A single tyrosine gives this binding site much of its character. It is the only aromatic side chain on a surface otherwise built from small aliphatic residues, glycines and serines, with an arginine close by. The target is a thiamine-binding protein domain-containing protein from Archaeoglobus fulgidus, and the binder is a 63-residue minibinder. Every structure here is a model, and whether a change helps or hurts binding is likewise a computed prediction that no experiment has confirmed.

Target sequence: MIVEISAVPIGVGESLSSFVARVIEVLKEEGVNYSLGPMGTSFEVENFGRLAEILEKVDRALFEAGSPRNYYVIKIDNRAKGGRMADKVKAVEEKLK

Starting binder sequence: GAAGAESEELRIIKQQLINVLSLAVEAGEDAEFLDEFERQLFREVADSPDLRAQVEAIRRRRQ

Backbone model:
Amino acid sequence: MIVEISAVPIGVGESLSSFVARVIEVLKEEGVNYSLGPMGTSFEVENFGRLAEILEKVDRALFEAGSPRNYYVIKIDNRAKGGRMADKVKAVEEKLK
Amino acid sequence: GAAGAESEELRIIKQQLINVLSLAVEAGEDAEFLDEFERQLFREVADSPDLRAQVEAIRRRRQ
Repeated sequence: MIVEISAVPIGVGESLSSFVARVIEVLKEEGVNYSLGPMGTSFEVENFGRLAEILEKVDRALFEAGSPRNYYVIKIDNRAKGGRMADKVKAVEEKLK
Repeated sequence: GAAGAESEELRIIKQQLINVLSLAVEAGEDAEFLDEFERQLFREVADSPDLRAQVEAIRRRRQ
């Protein structure tokens, strides 16, 4: 599934951008492919369990860095594994046997 | 460059923060939260007139 996250610490005296950079460092440490963009930071994960694990690590890292309050915008695009174009063509071929 | 120099990545991060503020305003988050977020974000974009103009435009939409 594809996840787009924006995380903002609220009530910090230091740079907001330094906290967003910390989110990116967590994604690097977790070994996911990520892309920084103006609408959010995108990454791909296998399932909701892995997503929850990453989100817990992000949240803890921001609090440990001194954030008193974390605001998130999260968009999730999750497709069934059999819903990909290649998988749909293969499924049709199986039915025609 | 210099210690205050803005990288392309840093500019993208600032744009992301501006877009989150816009979404938070549209979501109807409480005024105290939005005031604090705006205050912090104005500090982030103080040296970037085009980014600052975007934050000002969002602030006007709240009023």

The tyrosine is Tyr71 of the target, and the arginine is Arg69. Two binder helices cover the site. Helix 1 lies along target residues Leu36 to Thr41 and the strand residues Val8 and Tyr71, while helix 2 reaches the loop from Ile10 to Ser15. Each design below changes the parent sequence, meaning the best binder so far, which at first is the starting one.

Binding to the target is what is examined for the p.Glu44Asp variant, and the result is a predicted loss relative to the parent sequence. Glu44 sits in helix 2 of the binder, where it hydrogen-bonds to target Ser15 and Ser17 and to the backbone of Leu16 and Ser17. Aspartate keeps the acidic group and all of these contacts in the model, so the contacts do not explain the drop. The parent sequence keeps Glu44.

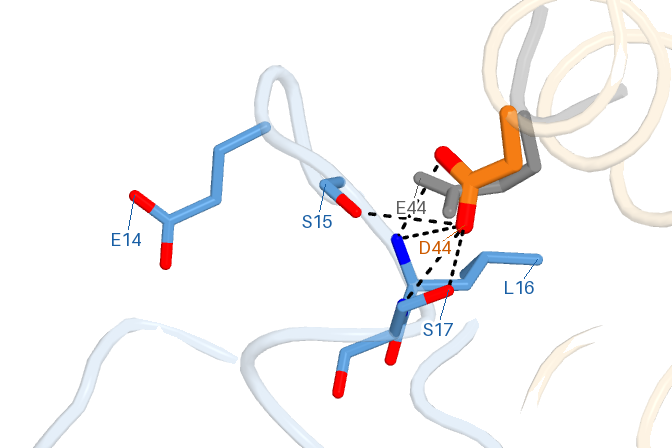
Close-up of p.Glu44Asp beside target residues Glu14, Ser15, Leu16 and Ser17, with the old side chain gray, the new one orange and the target blue. Only one of the repeated predictions is pictured each time, with dashes for its possible hydrogen bonds; the text goes by what most predictions agree on, which may be fewer bonds.

Computationally, the binder carrying p.Leu17Met and p.Phe33Lys binds far less favorably than the parent sequence. Leu17, in helix 1, rests on target Val8, Leu16 and Val20; methionine loses Val20. Phe33, in helix 2, covers Ile10, Arg69 and Tyr71; lysine loses the tyrosine and brings a positive charge close to Arg69. That like charge probably hurts, though the pair cannot be separated. Neither substitution is kept.

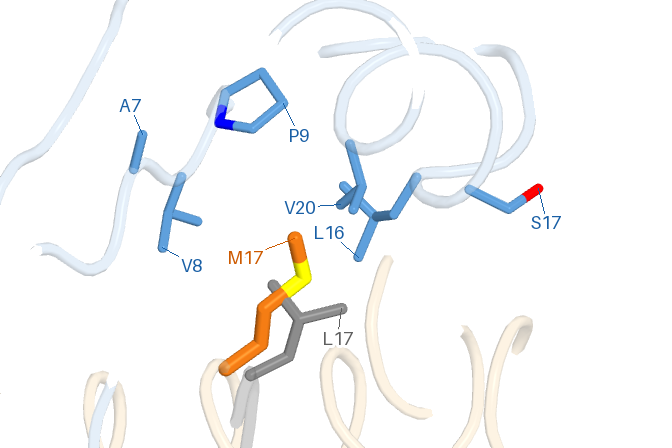
Close-up of p.Leu17Met with target residues Ala7, Val8, Pro9, Leu16, Ser17 and Val20.

p.Ile12Ser on the binder: predicted binding is down versus the parent sequence. Ile12 is a helix 1 residue that nestles against target Leu36, Gly37 and Pro38. Serine touches only Leu36, although the backbone of neighboring Gln16 gains a hydrogen bond with the backbone of Pro38. A small polar side chain is likely a poor substitute for a greasy one here. Ile12 stays.

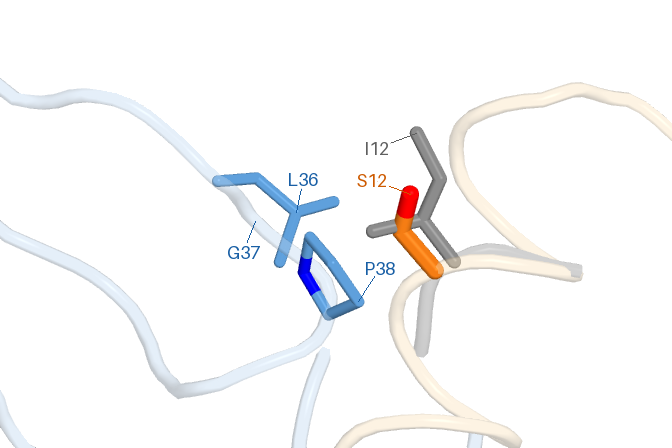
Close-up of p.Ile12Ser with target residues Leu36, Gly37 and Pro38.

Binding to the target is what is examined for the p.Val20Ser variant, and the result is predicted parity with the parent sequence. Val20, in helix 1, lies against target Val8 and Tyr71. Serine gives up both contacts but hydrogen-bonds to Ser6, and this polar contact may offset the lost hydrophobic ones. With no gain predicted, the parent sequence retains Val20.

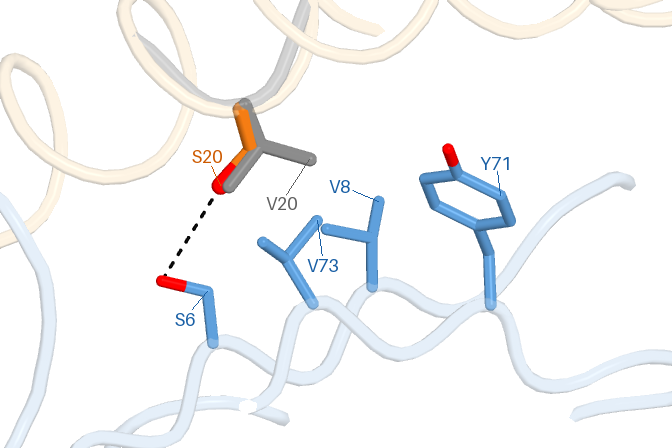
Close-up of p.Val20Ser with target residues Ser6, Val8, Tyr71 and Val73.

Computationally, the binder carrying p.Phe33Leu binds favorably compared with the parent sequence. Leucine still meets target Ile10, Arg69 and Tyr71, as phenylalanine did. Around it, binder Asp30 forms a salt bridge with Arg69, Gln16 hydrogen-bonds to Ser6, and Val20 also reaches Ser6. The new charge pairing with Arg69 may account for part of the gain. Leu33 is carried forward in the parent sequence.

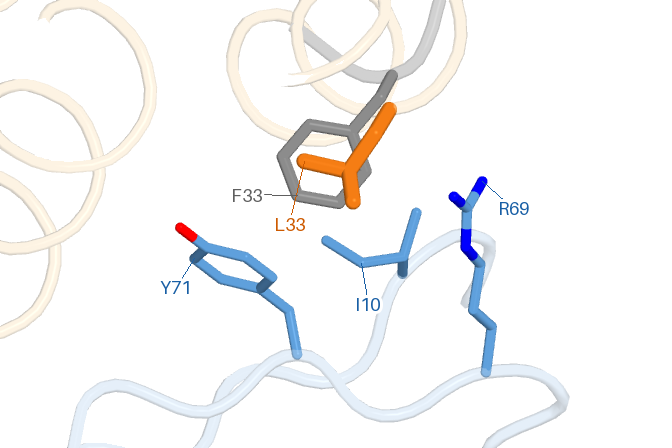
Close-up of p.Phe33Leu with target residues Ile10, Arg69 and Tyr71.

p.Ile12Leu and p.Glu44Asp on the binder: predicted binding is down versus the parent sequence. Leu12 retains target Leu36 but loses Gly37 and Pro38. This time Asp44 does lose something, namely its hydrogen bond to Ser15. Gln16 also trades its contacts with Ser6 for a hydrogen bond to the backbone of Gly40. The shorter acid may reach less well, and it also lowered predicted binding when tested alone, but the leucine's share is unknown. Both positions revert.

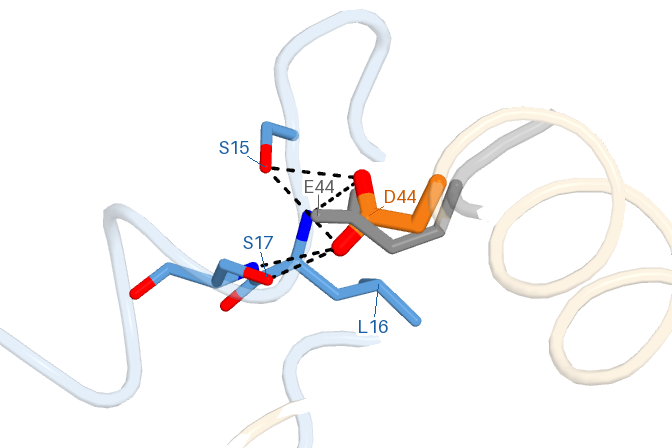
Close-up of p.Glu44Asp with target residues Ser15, Leu16 and Ser17.

Binding to the target is what is examined for the p.Asn19Phe and p.Arg43His variant, and the result is predicted parity with the parent sequence. Asn19, in helix 1, hydrogen-bonds to the backbone of target Pro38 and lies on Met39; phenylalanine keeps only Met39. Arg43, in helix 2, hydrogen-bonds to the backbone of Val12, and histidine makes no lasting contact. Lost contacts would suggest a drop, so the level result is not explained by them. Neither substitution is adopted.

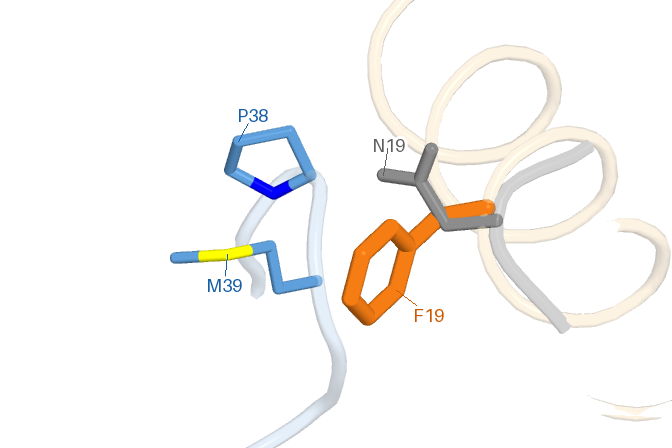
Close-up of p.Asn19Phe with target residues Pro38 and Met39.

Computationally, the binder carrying p.Leu33Asn and p.Gln40Glu binds far less favorably than the parent sequence. Leu33 covers target Ile10, Arg69 and Tyr71. Gln40, also in helix 2, hydrogen-bonds to the backbone of Pro9, Gly11 and Val12 and lies against Ile10, Gly11 and Leu16. With both changed, the model cannot place the binder reliably, so there are no new contacts to read. One plausible reason is that a polar residue and an added charge suit this patch poorly, but the two effects are entangled. Leu33 and Gln40 remain.

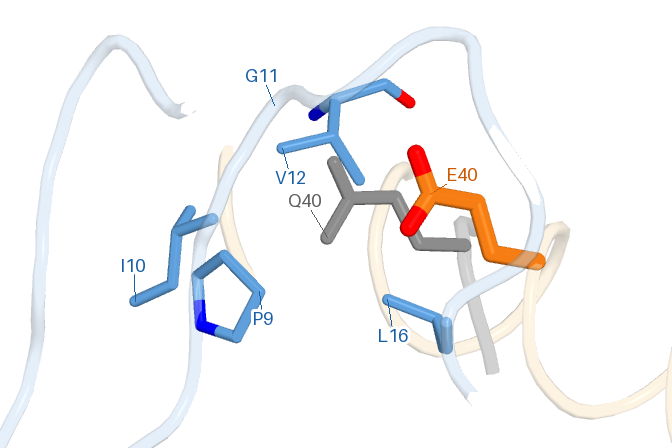
Close-up of p.Gln40Glu with target residues Pro9, Ile10, Gly11, Val12 and Leu16.

p.Ile13Asn on the binder: predicted binding is down versus the parent sequence. Ile13, in helix 1, fits against target Ser17, Val20 and Leu36. Asparagine still touches Val20 and Leu36 but not Ser17, and binder Val20 loses Ser6. A polar side chain facing a valine and a leucine is probably the weakness. Ile13 stays.

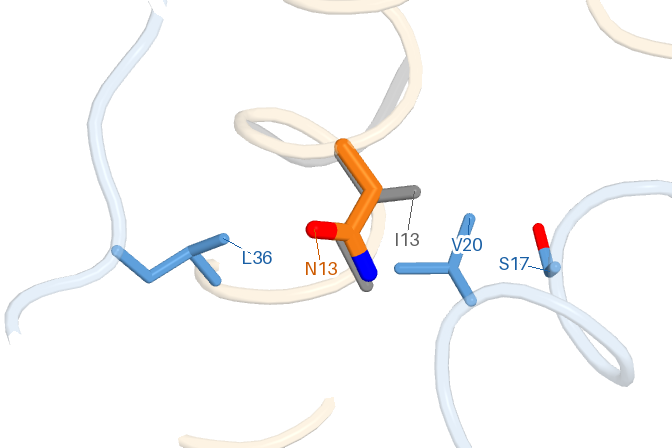
Close-up of p.Ile13Asn with target residues Ser17, Val20 and Leu36.

Binding to the target is what is examined for the p.Glu44Lys variant, and the result is a large predicted loss relative to the parent sequence. Glu44 holds target Ser15 and Ser17 through hydrogen bonds, along with the backbone of Leu16 and Ser17. With lysine, the model gives no dependable placement of the complex. Reversing the charge likely removes the acidic group this spot accommodates. Glu44 is retained.

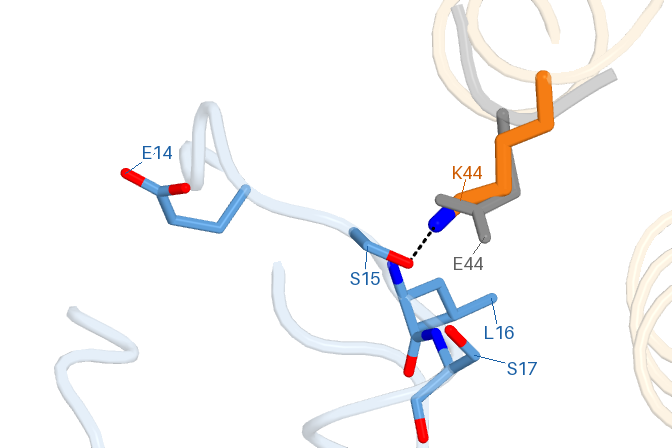
Close-up of p.Glu44Lys with target residues Glu14, Ser15, Leu16 and Ser17.

Computationally, the binder carrying p.Leu17Val and p.Gln40Asn binds far less favorably than the parent sequence. Val17 reaches target Val8 but no longer Leu16 or Val20. Asn40 keeps the backbone of Pro9 and its contact with Leu16, but loses the backbone hydrogen bonds to Gly11 and Val12. Both new side chains are shorter, which probably costs reach, though how much each contributes is unclear. The parent sequence is unchanged.

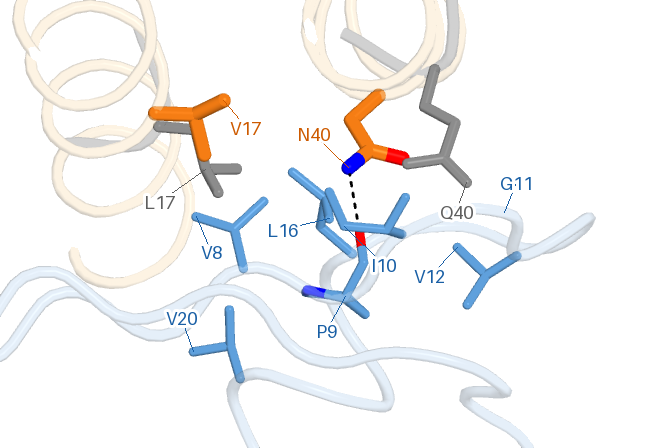
Close-up of p.Leu17Val and p.Gln40Asn with target residues Val8, Pro9, Ile10, Gly11, Val12, Leu16 and Val20.

p.Val20Ala on the binder: predicted binding is up versus the parent sequence. Val20 touches target Ser6, Val8 and Tyr71, whereas alanine only grazes Ser6, Val8 and Val73, and Gln16 loses its hydrogen bond to Ser6. Fewer contacts do not explain a gain; at most, they suggest that a small side chain is acceptable here. Ala20 joins Leu33 in the parent sequence.

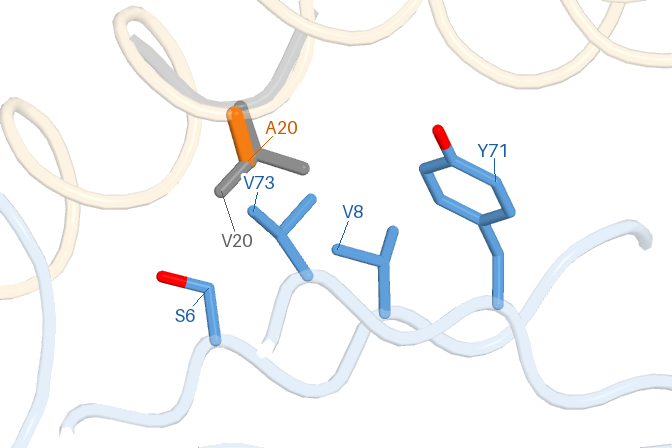
Close-up of p.Val20Ala with target residues Ser6, Val8, Tyr71 and Val73.

Binding to the target is what is examined for the p.Leu10Phe and p.Ala24Pro variant, and the result is a large predicted loss relative to the parent sequence. Both residues belong to helix 1: Leu10 brushes target Ser17, and Ala24 sits against Tyr71. The altered binder has no trustworthy modelled position on the target. Proline tends to disrupt a helix and may be the larger problem, but phenylalanine's part is not isolated. Leu10 and Ala24 stay.

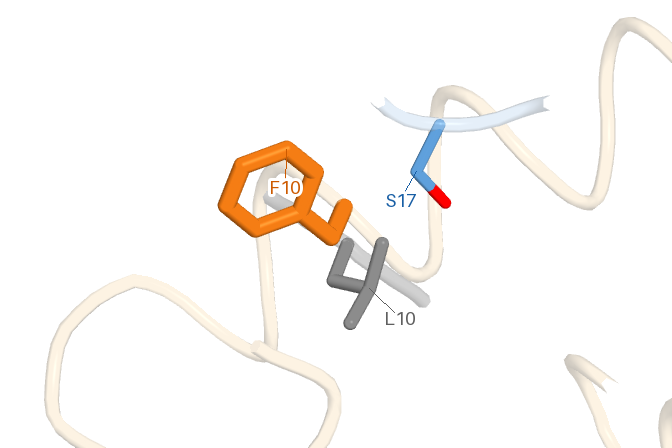
Close-up of p.Leu10Phe with target residue Ser17.

Computationally, the binder carrying p.Glu8Pro and p.Asp30Pro binds favorably compared with the parent sequence. Position 8, in helix 1, has no lasting target contact before or after. Asp30, in the loop between the helices, gives up its salt bridge with target Arg69, and binder Glu32 forms one instead. Keeping an acidic partner for the arginine may explain why the loss of Asp30 is tolerated, but the source of the gain is unresolved. Both prolines enter the parent sequence.

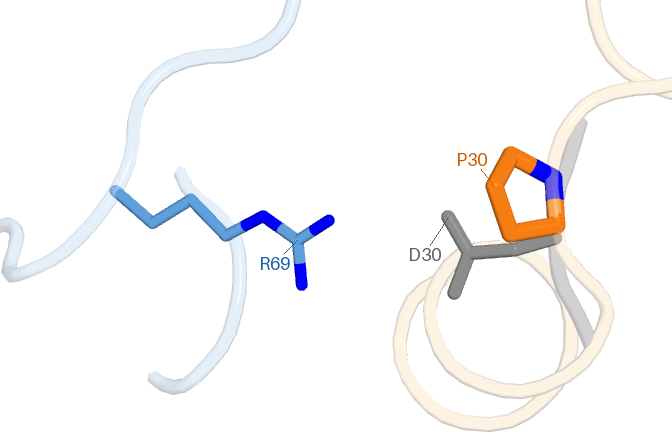
Close-up of p.Asp30Pro with target residue Arg69.

p.Glu9Met on the binder: predicted binding is far down versus the parent sequence. Glu9, in helix 1, lies on target Leu36, and so does methionine. The contact is the same, so it cannot explain the size of the drop; the lost negative charge may matter. Glu9 is kept.

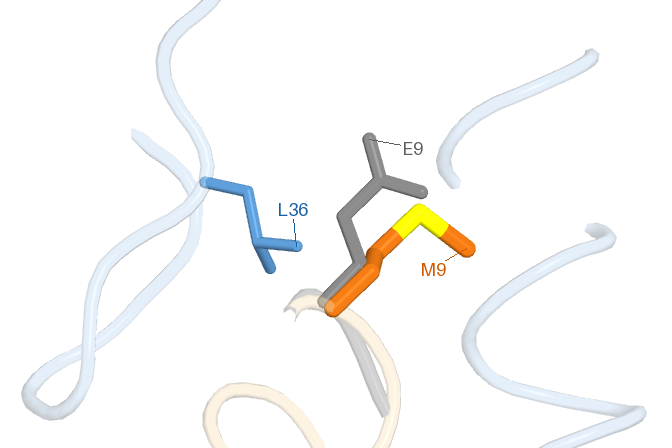
Close-up of p.Glu9Met with target residue Leu36.

Binding to the target is what is examined for the p.Glu9Met and p.Leu17Met variant, and the result is a predicted loss relative to the parent sequence. Met9 again rests on target Leu36. Met17 holds Val8 but loses Leu16 and Val20, while binder Ile13 loses Ser17 and Glu44 loses its hydrogen bond to the Ser17 backbone. Weaker hydrophobic cover may contribute, yet p.Glu9Met alone already lowers predicted binding, so Met17 cannot be judged separately. Neither is carried forward.

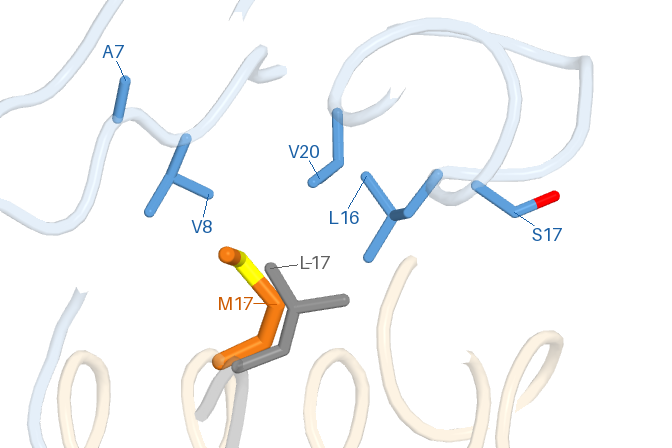
Close-up of p.Leu17Met with target residues Ala7, Val8, Leu16, Ser17 and Val20.

The best design overall therefore carries p.Glu8Pro, p.Val20Ala, p.Asp30Pro and p.Phe33Leu, and its predicted binding is far better than that of the starting binder.

Final binder sequence: GAAGAESPELRIIKQQLINALSLAVEAGEPAELLDEFERQLFREVADSPDLRAQVEAIRRRRQ

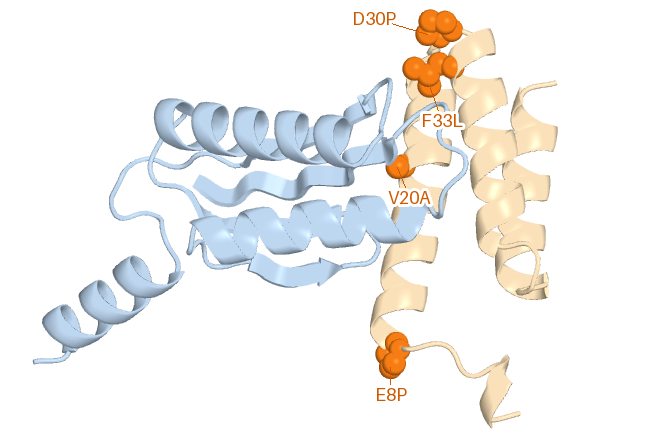
The whole final complex, with the target pale blue, the binder pale orange and the side chains that differ from the start shown as orange spheres.

What does this target want from a binder? The predictions favor a greasy face on helix 1, with isoleucine at positions 12 and 13 against Leu36 and its neighbors. Serine at 12 and asparagine at 13 each lower predicted binding alone. Leucine at 17 also looks worth keeping, although its replacements were only tried alongside other changes. Position 20 favors something small: alanine is predicted to beat valine, while serine merely matches it.

On helix 2, the predictions favor leucine over phenylalanine at 33, beside Tyr71. Lysine and asparagine there appear only in pairs that do badly. Position 44 wants glutamate specifically, since aspartate is worse and lysine much worse. Glutamine at 40 suits the backbone of the Pro9 to Val12 stretch, with the caution that its alternatives were also tested in pairs. Glutamate at 9 matters for reasons the contacts do not show.

An acidic residue near Arg69 looks useful, and an added positive charge there is best avoided. So, probably, is proline in the middle of helix 1. Positions 19 and 43 seem more forgiving, as changing both together leaves predicted binding level.